# Design review: a nanobody against a hydrogenase accessory protein

The target was a hydrogenase accessory protein from Hyphomicrobiales. Its binding site was a mostly helical surface with an adjoining loop, where hydrophobic and acidic side chains lay side by side.

Target sequence: MPPVAAPDLHPLVRRLSEAGAWPSVETLEDAATLDARDHFLFLPSHGKAHLESPDIAVVLPELVKALGGSEAIGIAIAGPKAEAALRETMSLALPAIVVLRAGQPVGAIARMRDWDEYLDKLRALLAAPSAATH

Starting nanobody (VHH, 120 residues): QVQLVESGGGMVQPGGSLRLSCAASGFNFGNSYMSWVRRAPGKGPEWVSSILASVGITLYADSVKGRFTISRDNAKNTLYLQMNSLKPEDTALYYCAKSLSLFSPRADDWGQGTQVTVSS

The two are predicted to dock like this:
């Protein structure tokens, strides 16, 4: 009898991402296909059932509402390959939120945080100038 | 220093109601995530309900949905749990908790708890 496939994501994270229709970023190149908004890219800690992942998934849409609304800020979820690449290149503890602008990381906040800390740090990242100039 | 003091417990018959309160001090209550956790006799702790920093989002364990309502009054630094349609299986010591964990009984800080007993 084949085993039941273990979920790659916590069941609540999968449910919220599906209900929110969060685009999946499977590779770093996929980030360039997101629409023009800044995005909060959720790195949910694939393969490690981290207890903070469902907490962040619940708070994430509320952060978007508080920081400008879904017309200004998109949400996406990283697949395992994009997550591993970003964890390595940005030296992130997981789970984490990476702020994307025009497909490029502008910064990140790792782990579950108090509401004030999330708002302060994410607002600063949203206001930061992009390093890319053309 | 964080302090959490629960009150409002007591004995009620099945189908009754109680309102629990938790007086909070020593931290920024209005911007903190707060939870209720209960421990029934002979069992480990069970997450009951959480409220996010704003009053707009509340979360409930399946066993209490539709019967319990979490709320907060930021002006009074007080967390509430309105418990309706109480059942014998709701008998437990109820704790107010300050926690980043919204779906589990883990918490950074706890009160001493208030006893709720539901029996005829």
């Amino acid at each position: 009898m084949p085993p039941v496939a273990a979920p790659d994501l916590h069941p609540l994270v999968r449910r919220l991402s599906e209900a929110g229709a969060w685009p999946s970023v499977e590779t770093l190149e996929d980030a360039a296909t997101l629409d023009a908004r800044d995005h909060f890219l959720f790195l949910p800690s694939h393969g490690k059932a981290h207890l903070e992942s469902p907490d962040i998934a619940v708070v994430l849409p509320e952060l978007v509402k508080a920081l400008g609304g879904s017309e200004a800020i998109g949400i996406a979820i990283a697949g395992p390959k994009a997550e591993a690449a970003l964890r390595e290149t940005m030296s992130l503890a997981l789970p984490a939120i990476v702020v994307l602008r025009a497909g490029q990381p502008v910064g990140a906040i790792a782990r579950m945080r108090d509401w004030d800390e999330y708002l302060d740090k994410l607002r600063a990242l949203l206001a930061a100038p992009s390093a890319a100039t053309h | 220093q964080v302090q959490l003091v629960e009150s409002g417990g007591g004995m009620v018959q099945p189908g009754g109601s109680l309102r629990l309160s938790c007086a909070a001090s020593g931290f920024n209550f209005g911007n903190s995530y707060m939870s209720w956790v209960r421990r029934a006799p002979g069992k480990g702790p069970e997450w009951v309900s959480s409220i996010l920093a704003s009053v707009g989002i509340t979360l409930y364990a399946d066993s209490v949905k539709g019967r319990f309502t979490i709320s907060r009054d930021n002006a009074k630094n007080t967390l509430y749990l309105q418990m309706n349609s109480l059942k014998p299986e709701d008998t437990a010591l109820y704790y107010c908790a300050k926690s980043l964990s919204l779906f589990s009984p883990r918490a950074d800080d706890w009160g001493q708890g208030t006893q709720v007993t539901v029996s005829s």

Residues are numbered sequentially along each chain, without an antibody numbering scheme. All structures and binding changes came from a computational model's assessment of each variant's interface, and none was measured. Each step made one mutation in the best design so far, called the reference.

At the start, binder Tyr33 in CDR1 lay against target Val59, Met112, Asp114 and Trp115, while binder Asn31 hydrogen-bonded to target Asp116. CDR2 met target Val58, Glu62 and Trp115. In CDR3, binder Leu100 rested on the target loop from Met112 to Asp114, binder Leu102 met target Asp55 and Met112, and binder Phe103 covered target Leu12, Pro54 and Val58.

## CDR2 beside target Glu62, and the base of CDR3

Step 1 was I57V, and in simulations of the complex this variant was predicted to bind more favorably than the starting design. Binder residue 57 lost a methyl group but stayed against target Glu62, and binder Leu52 gained a contact with target Val59. The shorter side chain may have let CDR2 settle closer to the helix. I57V was carried forward.

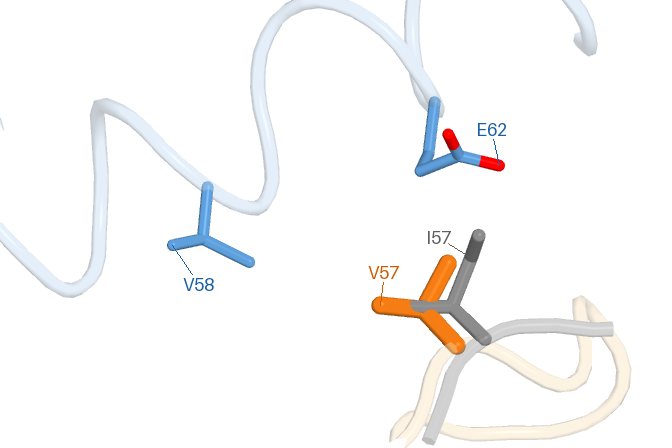
I57V, with the old side chain in gray, the new one in orange, and target Val58 and Glu62 in blue. Here and below, any dashes link polar atoms that lie close in one sampled model; a bond that most other predictions lack is treated as absent in the text.

Step 2 made S99A in CDR3. With this mutation, the complex was predicted to be less stable. Neither serine nor alanine had a steady target contact, but binder Leu100 lost touch with target Asp114 while binder Leu102 gained target Val58. Removing the hydroxyl may therefore have altered how the loop sat. Serine was retained.

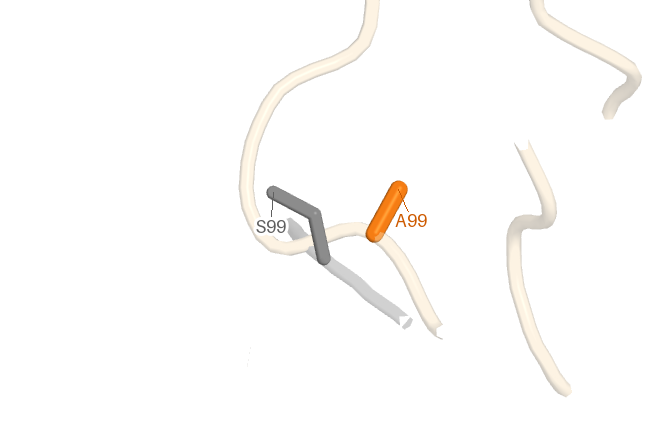
S99A, with no target residue close enough to be drawn.

## Around target Trp115

Step 3 introduced Y33V, and the target was expected to be held far more weakly. Binder Tyr33 had hydrogen-bonded to the backbone of target Arg113 and Trp115 while nestling among target Val59, Met112, Asp114 and Trp115. With valine, the model could not place the binder reliably, so there were no new contacts to read. Valine has neither the ring nor the hydroxyl, and probably could not replace the packing or the polar anchoring. Tyrosine stayed.

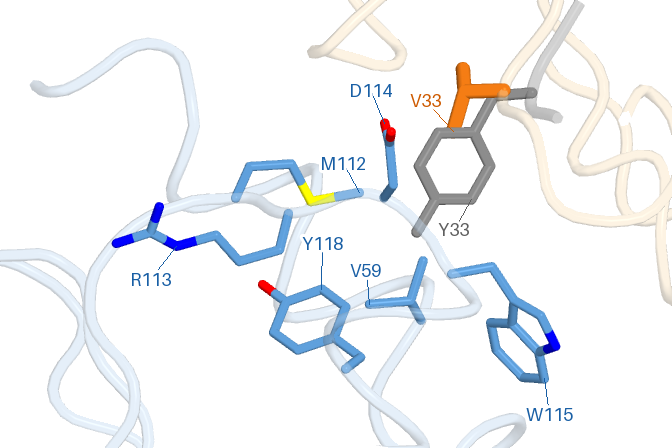
Y33V with target Val59, Met112, Arg113, Asp114, Trp115 and Tyr118.

Step 4 was A53P in CDR2, which was beneficial for predicted binding. Both alanine and proline lay against target Trp115, so the contacts alone did not explain the gain. Proline's compact ring often sits well on an aromatic face, and it also restricts the backbone; either effect could have helped. A53P joined I57V in the reference.

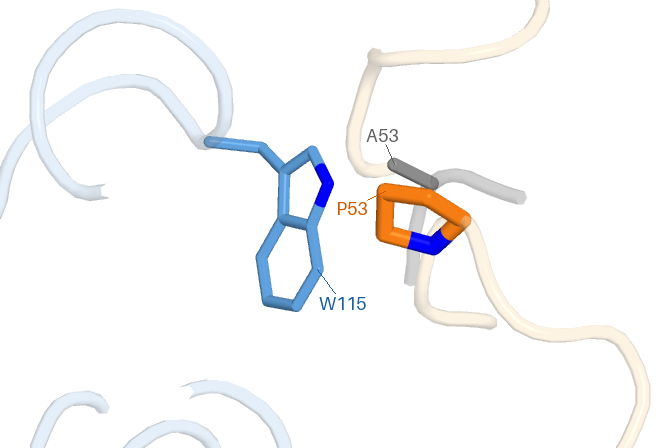
A53P beside target Trp115.

## Along the target from Met112 to Asp116

Step 5 tested L100N, and the variant was computed to bind about as favorably as the reference. Binder Leu100 had touched target Met112 and Asp114. Asparagine gave up the methionine contact but stayed against the aspartate and formed a hydrogen bond to it. The polar gain appeared to offset the hydrophobic loss, and the mutation was not kept.

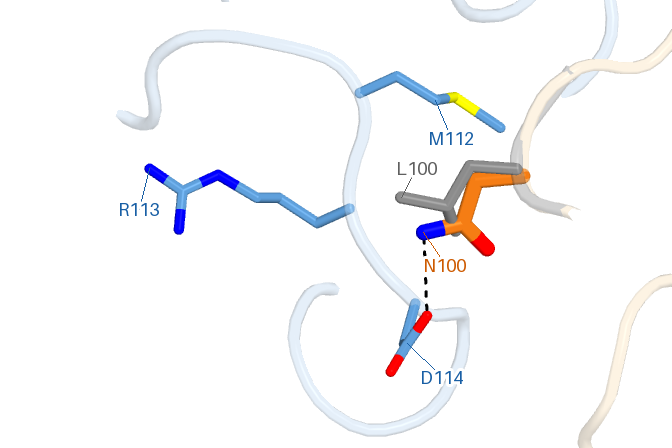
L100N with target Met112, Arg113 and Asp114.

In step 6 the binder acquired L102M, and the modelled complex became less stable. Binder Leu102 had made a backbone hydrogen bond to target Asp55 and fitted against target Asp55, Val58 and Met112. Methionine preserved the interactions with the aspartate but lost the hydrophobic partners. Leucine's branched end seemed to bridge them better than a flexible, unbranched chain could, and leucine remained.

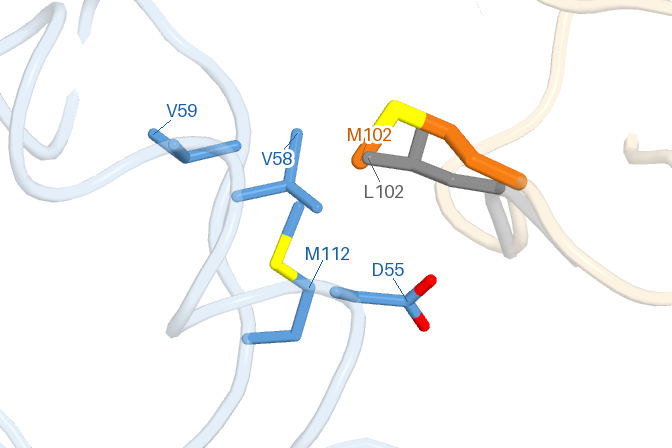
L102M with target Asp55, Val58, Val59 and Met112.

Step 7 brought N31I into CDR1, and the target was predicted to be held about equally tightly. Isoleucine kept binder Asn31's contacts with target Trp115 and Asp116 but could not keep its hydrogen bond to the latter. That bond may have been worth little in competition with water, or the added nonpolar surface may have made up for it. The reference kept asparagine.

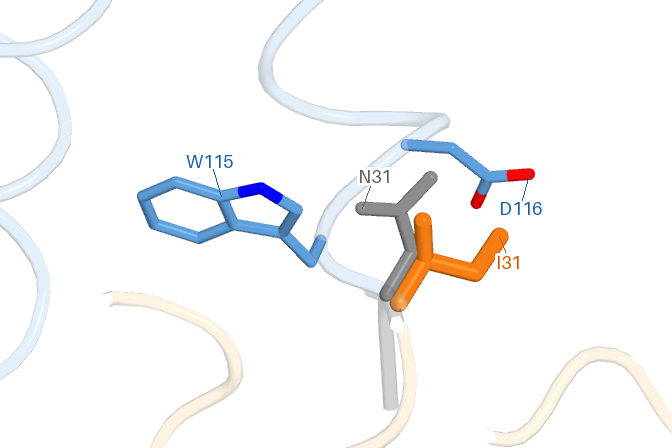
N31I with target Trp115 and Asp116.

Step 8, L100V, was essentially inconsequential for computed binding. Valine touched target Met112 and Asp114 as leucine had. Binder Asp108 also came near target Asp114, a pairing of like charges that brought no evident net penalty. Together with L100N, this suggested that binder position 100 was fairly permissive. Leucine was left in place.

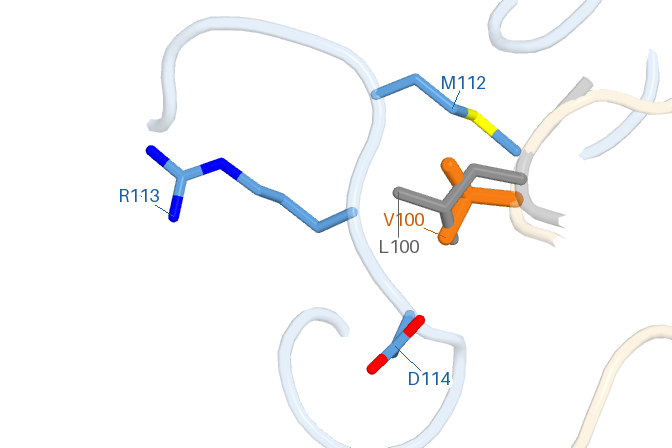
L100V with target Met112, Arg113 and Asp114.

## Binder side chains facing target Val59

Step 9 repeated Y33V, now with binder Pro53 present, and the variant was predicted to bind far less favorably than the reference. Tyrosine's packing and its hydrogen bonds to the backbone of target Arg113 and Trp115 again gave way to a complex with no dependable arrangement. The change in CDR2 had evidently not reduced the reliance on binder Tyr33, which was retained.

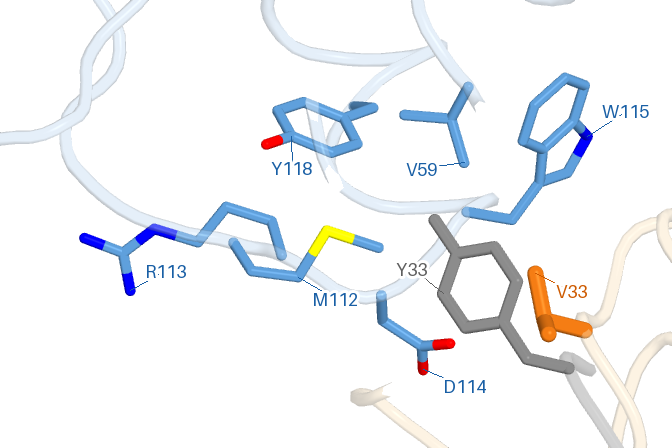
Y33V with target Val59, Tyr118 and the stretch from Met112 to Trp115.

Step 10 made L52W, with which the complex was predicted to be far less stable. Binder Leu52 had fitted against target Val58, Val59 and Glu62 on the helix surface. The tryptophan variant yielded no trustworthy binding geometry. Its indole was probably too large for the space that leucine filled, and the mutation was dropped.

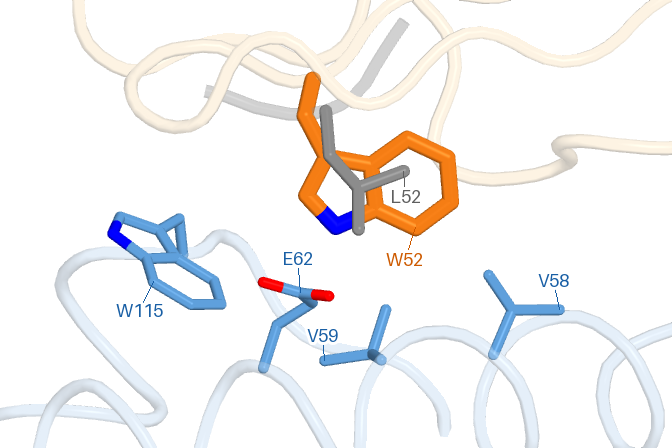
L52W with target Val58, Val59, Glu62 and Trp115.

Step 11 tried Y33W, and the modelled hold on the target was far weaker. As with valine, the binder's position became too uncertain to assign contacts. Aromatic character alone was thus not enough. The likeliest reading was that the site needed tyrosine's particular shape, with a hydroxyl placed to reach the target backbone. The reference was unchanged.

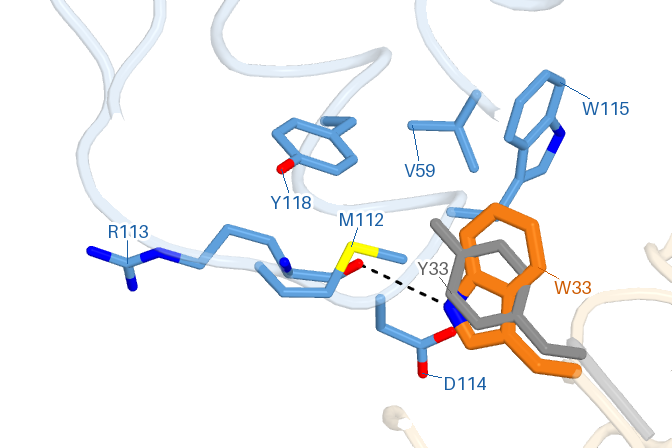
Y33W with target Val59, Met112, Arg113, Asp114, Trp115 and Tyr118.

## CDR3 over target Leu12 and Pro54

Step 12 was F103R, which was very harmful to predicted binding. Binder Phe103 had spread across target Leu12, Pro54, Asp55 and Val58, whereas arginine reached only the leucine. A positive charge might have seemed attractive near target Asp55, but no salt bridge appeared. This largely nonpolar patch apparently suited a flat hydrophobic ring much better, and phenylalanine was kept.

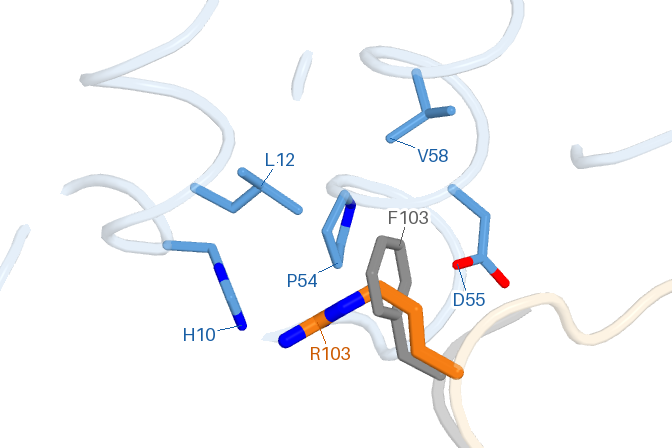
F103R with target His10, Leu12, Pro54, Asp55 and Val58.

## The CDR2 turn

Step 13 introduced P53W, and the variant was computed to bind far less favorably than the reference. Tryptophan still touched target Trp115, as proline had, so no lost contact accounted for the result. A bulky ring may have crowded the interface while also removing proline's restraint on the turn. Proline stayed.

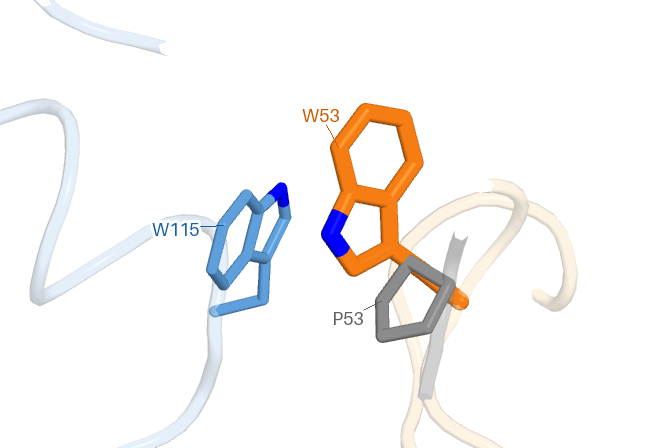
P53W beside target Trp115.

In step 14 the binder acquired V55G, and the complex was computed to be more stable. Neither valine nor glycine made a steady contact with the target, leaving the cause uncertain. Glycine can adopt backbone angles that are unfavorable for a beta-branched residue, so it may have eased the turn. V55G was carried forward with I57V and A53P.

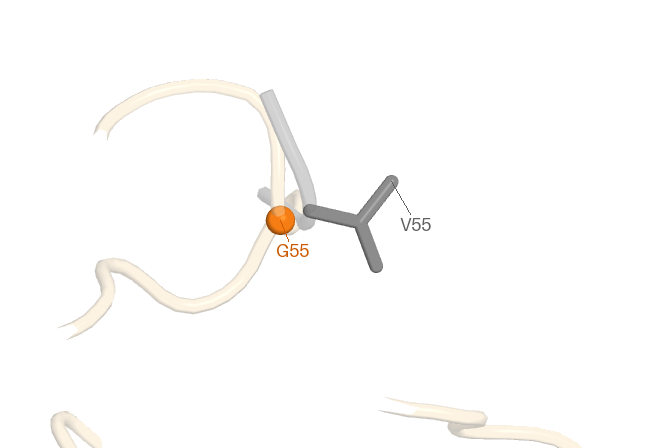
V55G, with no target residue near enough to be shown.

Step 15 tested P53Y, and the target was expected to be held far more weakly. Tyrosine maintained the contact with target Trp115, but neighboring binder Ser54 lost its hydrogen bond to target Glu62. Since alanine and proline had been accommodated while both large aromatics fared badly, excess bulk was a plausible common cause. The mutation was not adopted.

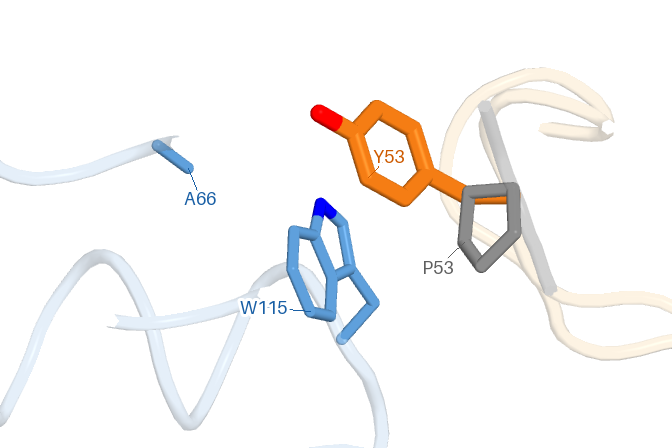
P53Y with target Ala66 and Trp115.

Step 16, S54G, made little difference to predicted binding. It removed binder Ser54's hydrogen bond to target Glu62, and glycine formed no lasting contact in its place. The bond therefore looked dispensable, and its loss was unlikely to explain the large cost of P53Y by itself. Serine remained in the reference.

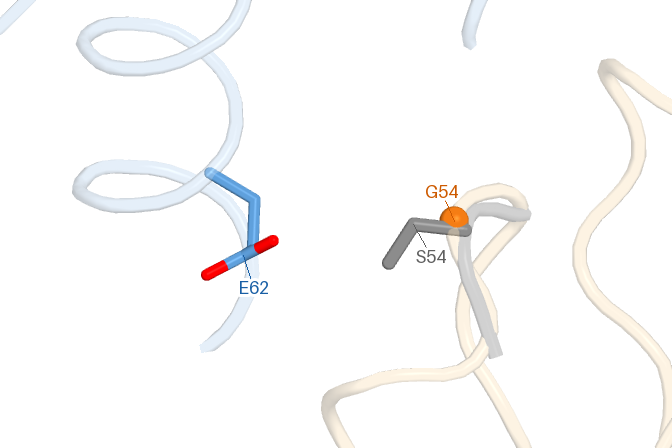
S54G beside target Glu62.

## CDR3 beside target Asp55

Step 17 was S101H, and in simulations the variant was predicted to bind about as favorably as the reference. Binder Ser101 only grazed target Asp55, and the larger histidine did no more. The side chain probably pointed mostly toward solvent, where extra size would matter little. The mutation was not carried forward.

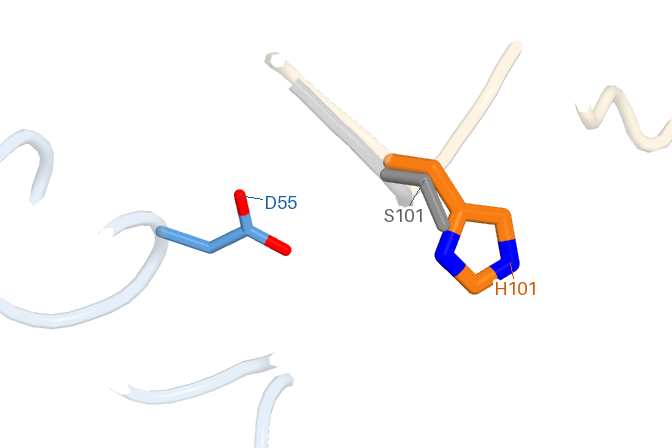
S101H beside target Asp55.

## The whole interface

The best design was the reference established at step 14, carrying A53P, V55G and I57V. Its predicted binding was far better than that of the starting nanobody, and its interface was modelled with confidence. All the retained mutations lay in CDR2, and none gave the mutated residue a new target partner, which suggested that they refined the fit of the existing loop.

Final sequence: QVQLVESGGGMVQPGGSLRLSCAASGFNFGNSYMSWVRRAPGKGPEWVSSILPSGGVTLYADSVKGRFTISRDNAKNTLYLQMNSLKPEDTALYYCAKSLSLFSPRADDWGQGTQVTVSS

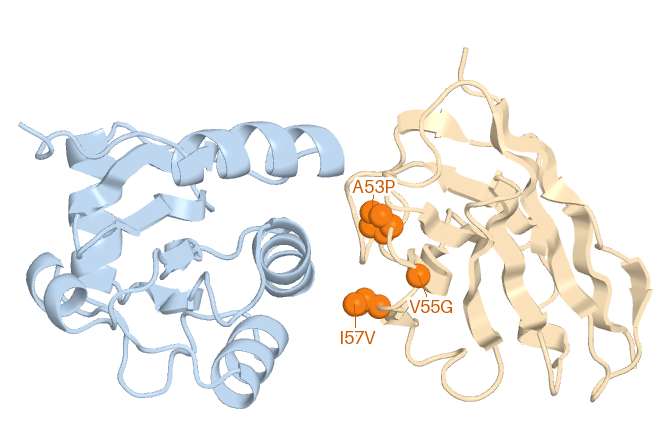
The final complex, with the target in pale blue, the binder in pale orange, and the side chains that differ from the start as orange spheres.

The predictions favored an interface carried by binder Tyr33, Leu52, Leu102 and Phe103. Position 33 called for tyrosine, which could lie among target Val59, Met112 and Trp115 while hydrogen-bonding to the backbone of target Arg113. Binder position 52 suited a medium-sized aliphatic side chain against the helix, and position 102 a branched one spanning target Val58 and Met112. Binder position 103 suited a hydrophobic ring over target Leu12, Pro54 and Val58. Each of these last three preferences rested on a single substitution.

In the binder's CDR2, the predictions favored compact residues: proline at 53 against target Trp115, glycine at 55 and valine at 57. Serine was preferred to alanine at binder position 99 despite having no steady target contact. Binder positions 31, 54, 100 and 101 tolerated the changes tried, and adding or removing a hydrogen bond to an acidic target residue there had little net effect. The changes to avoid, according to the predictions, were large aromatics at binder positions 52 and 53, methionine at 102, arginine at 103, and swapping Tyr33 for either a small aliphatic residue or a larger ring.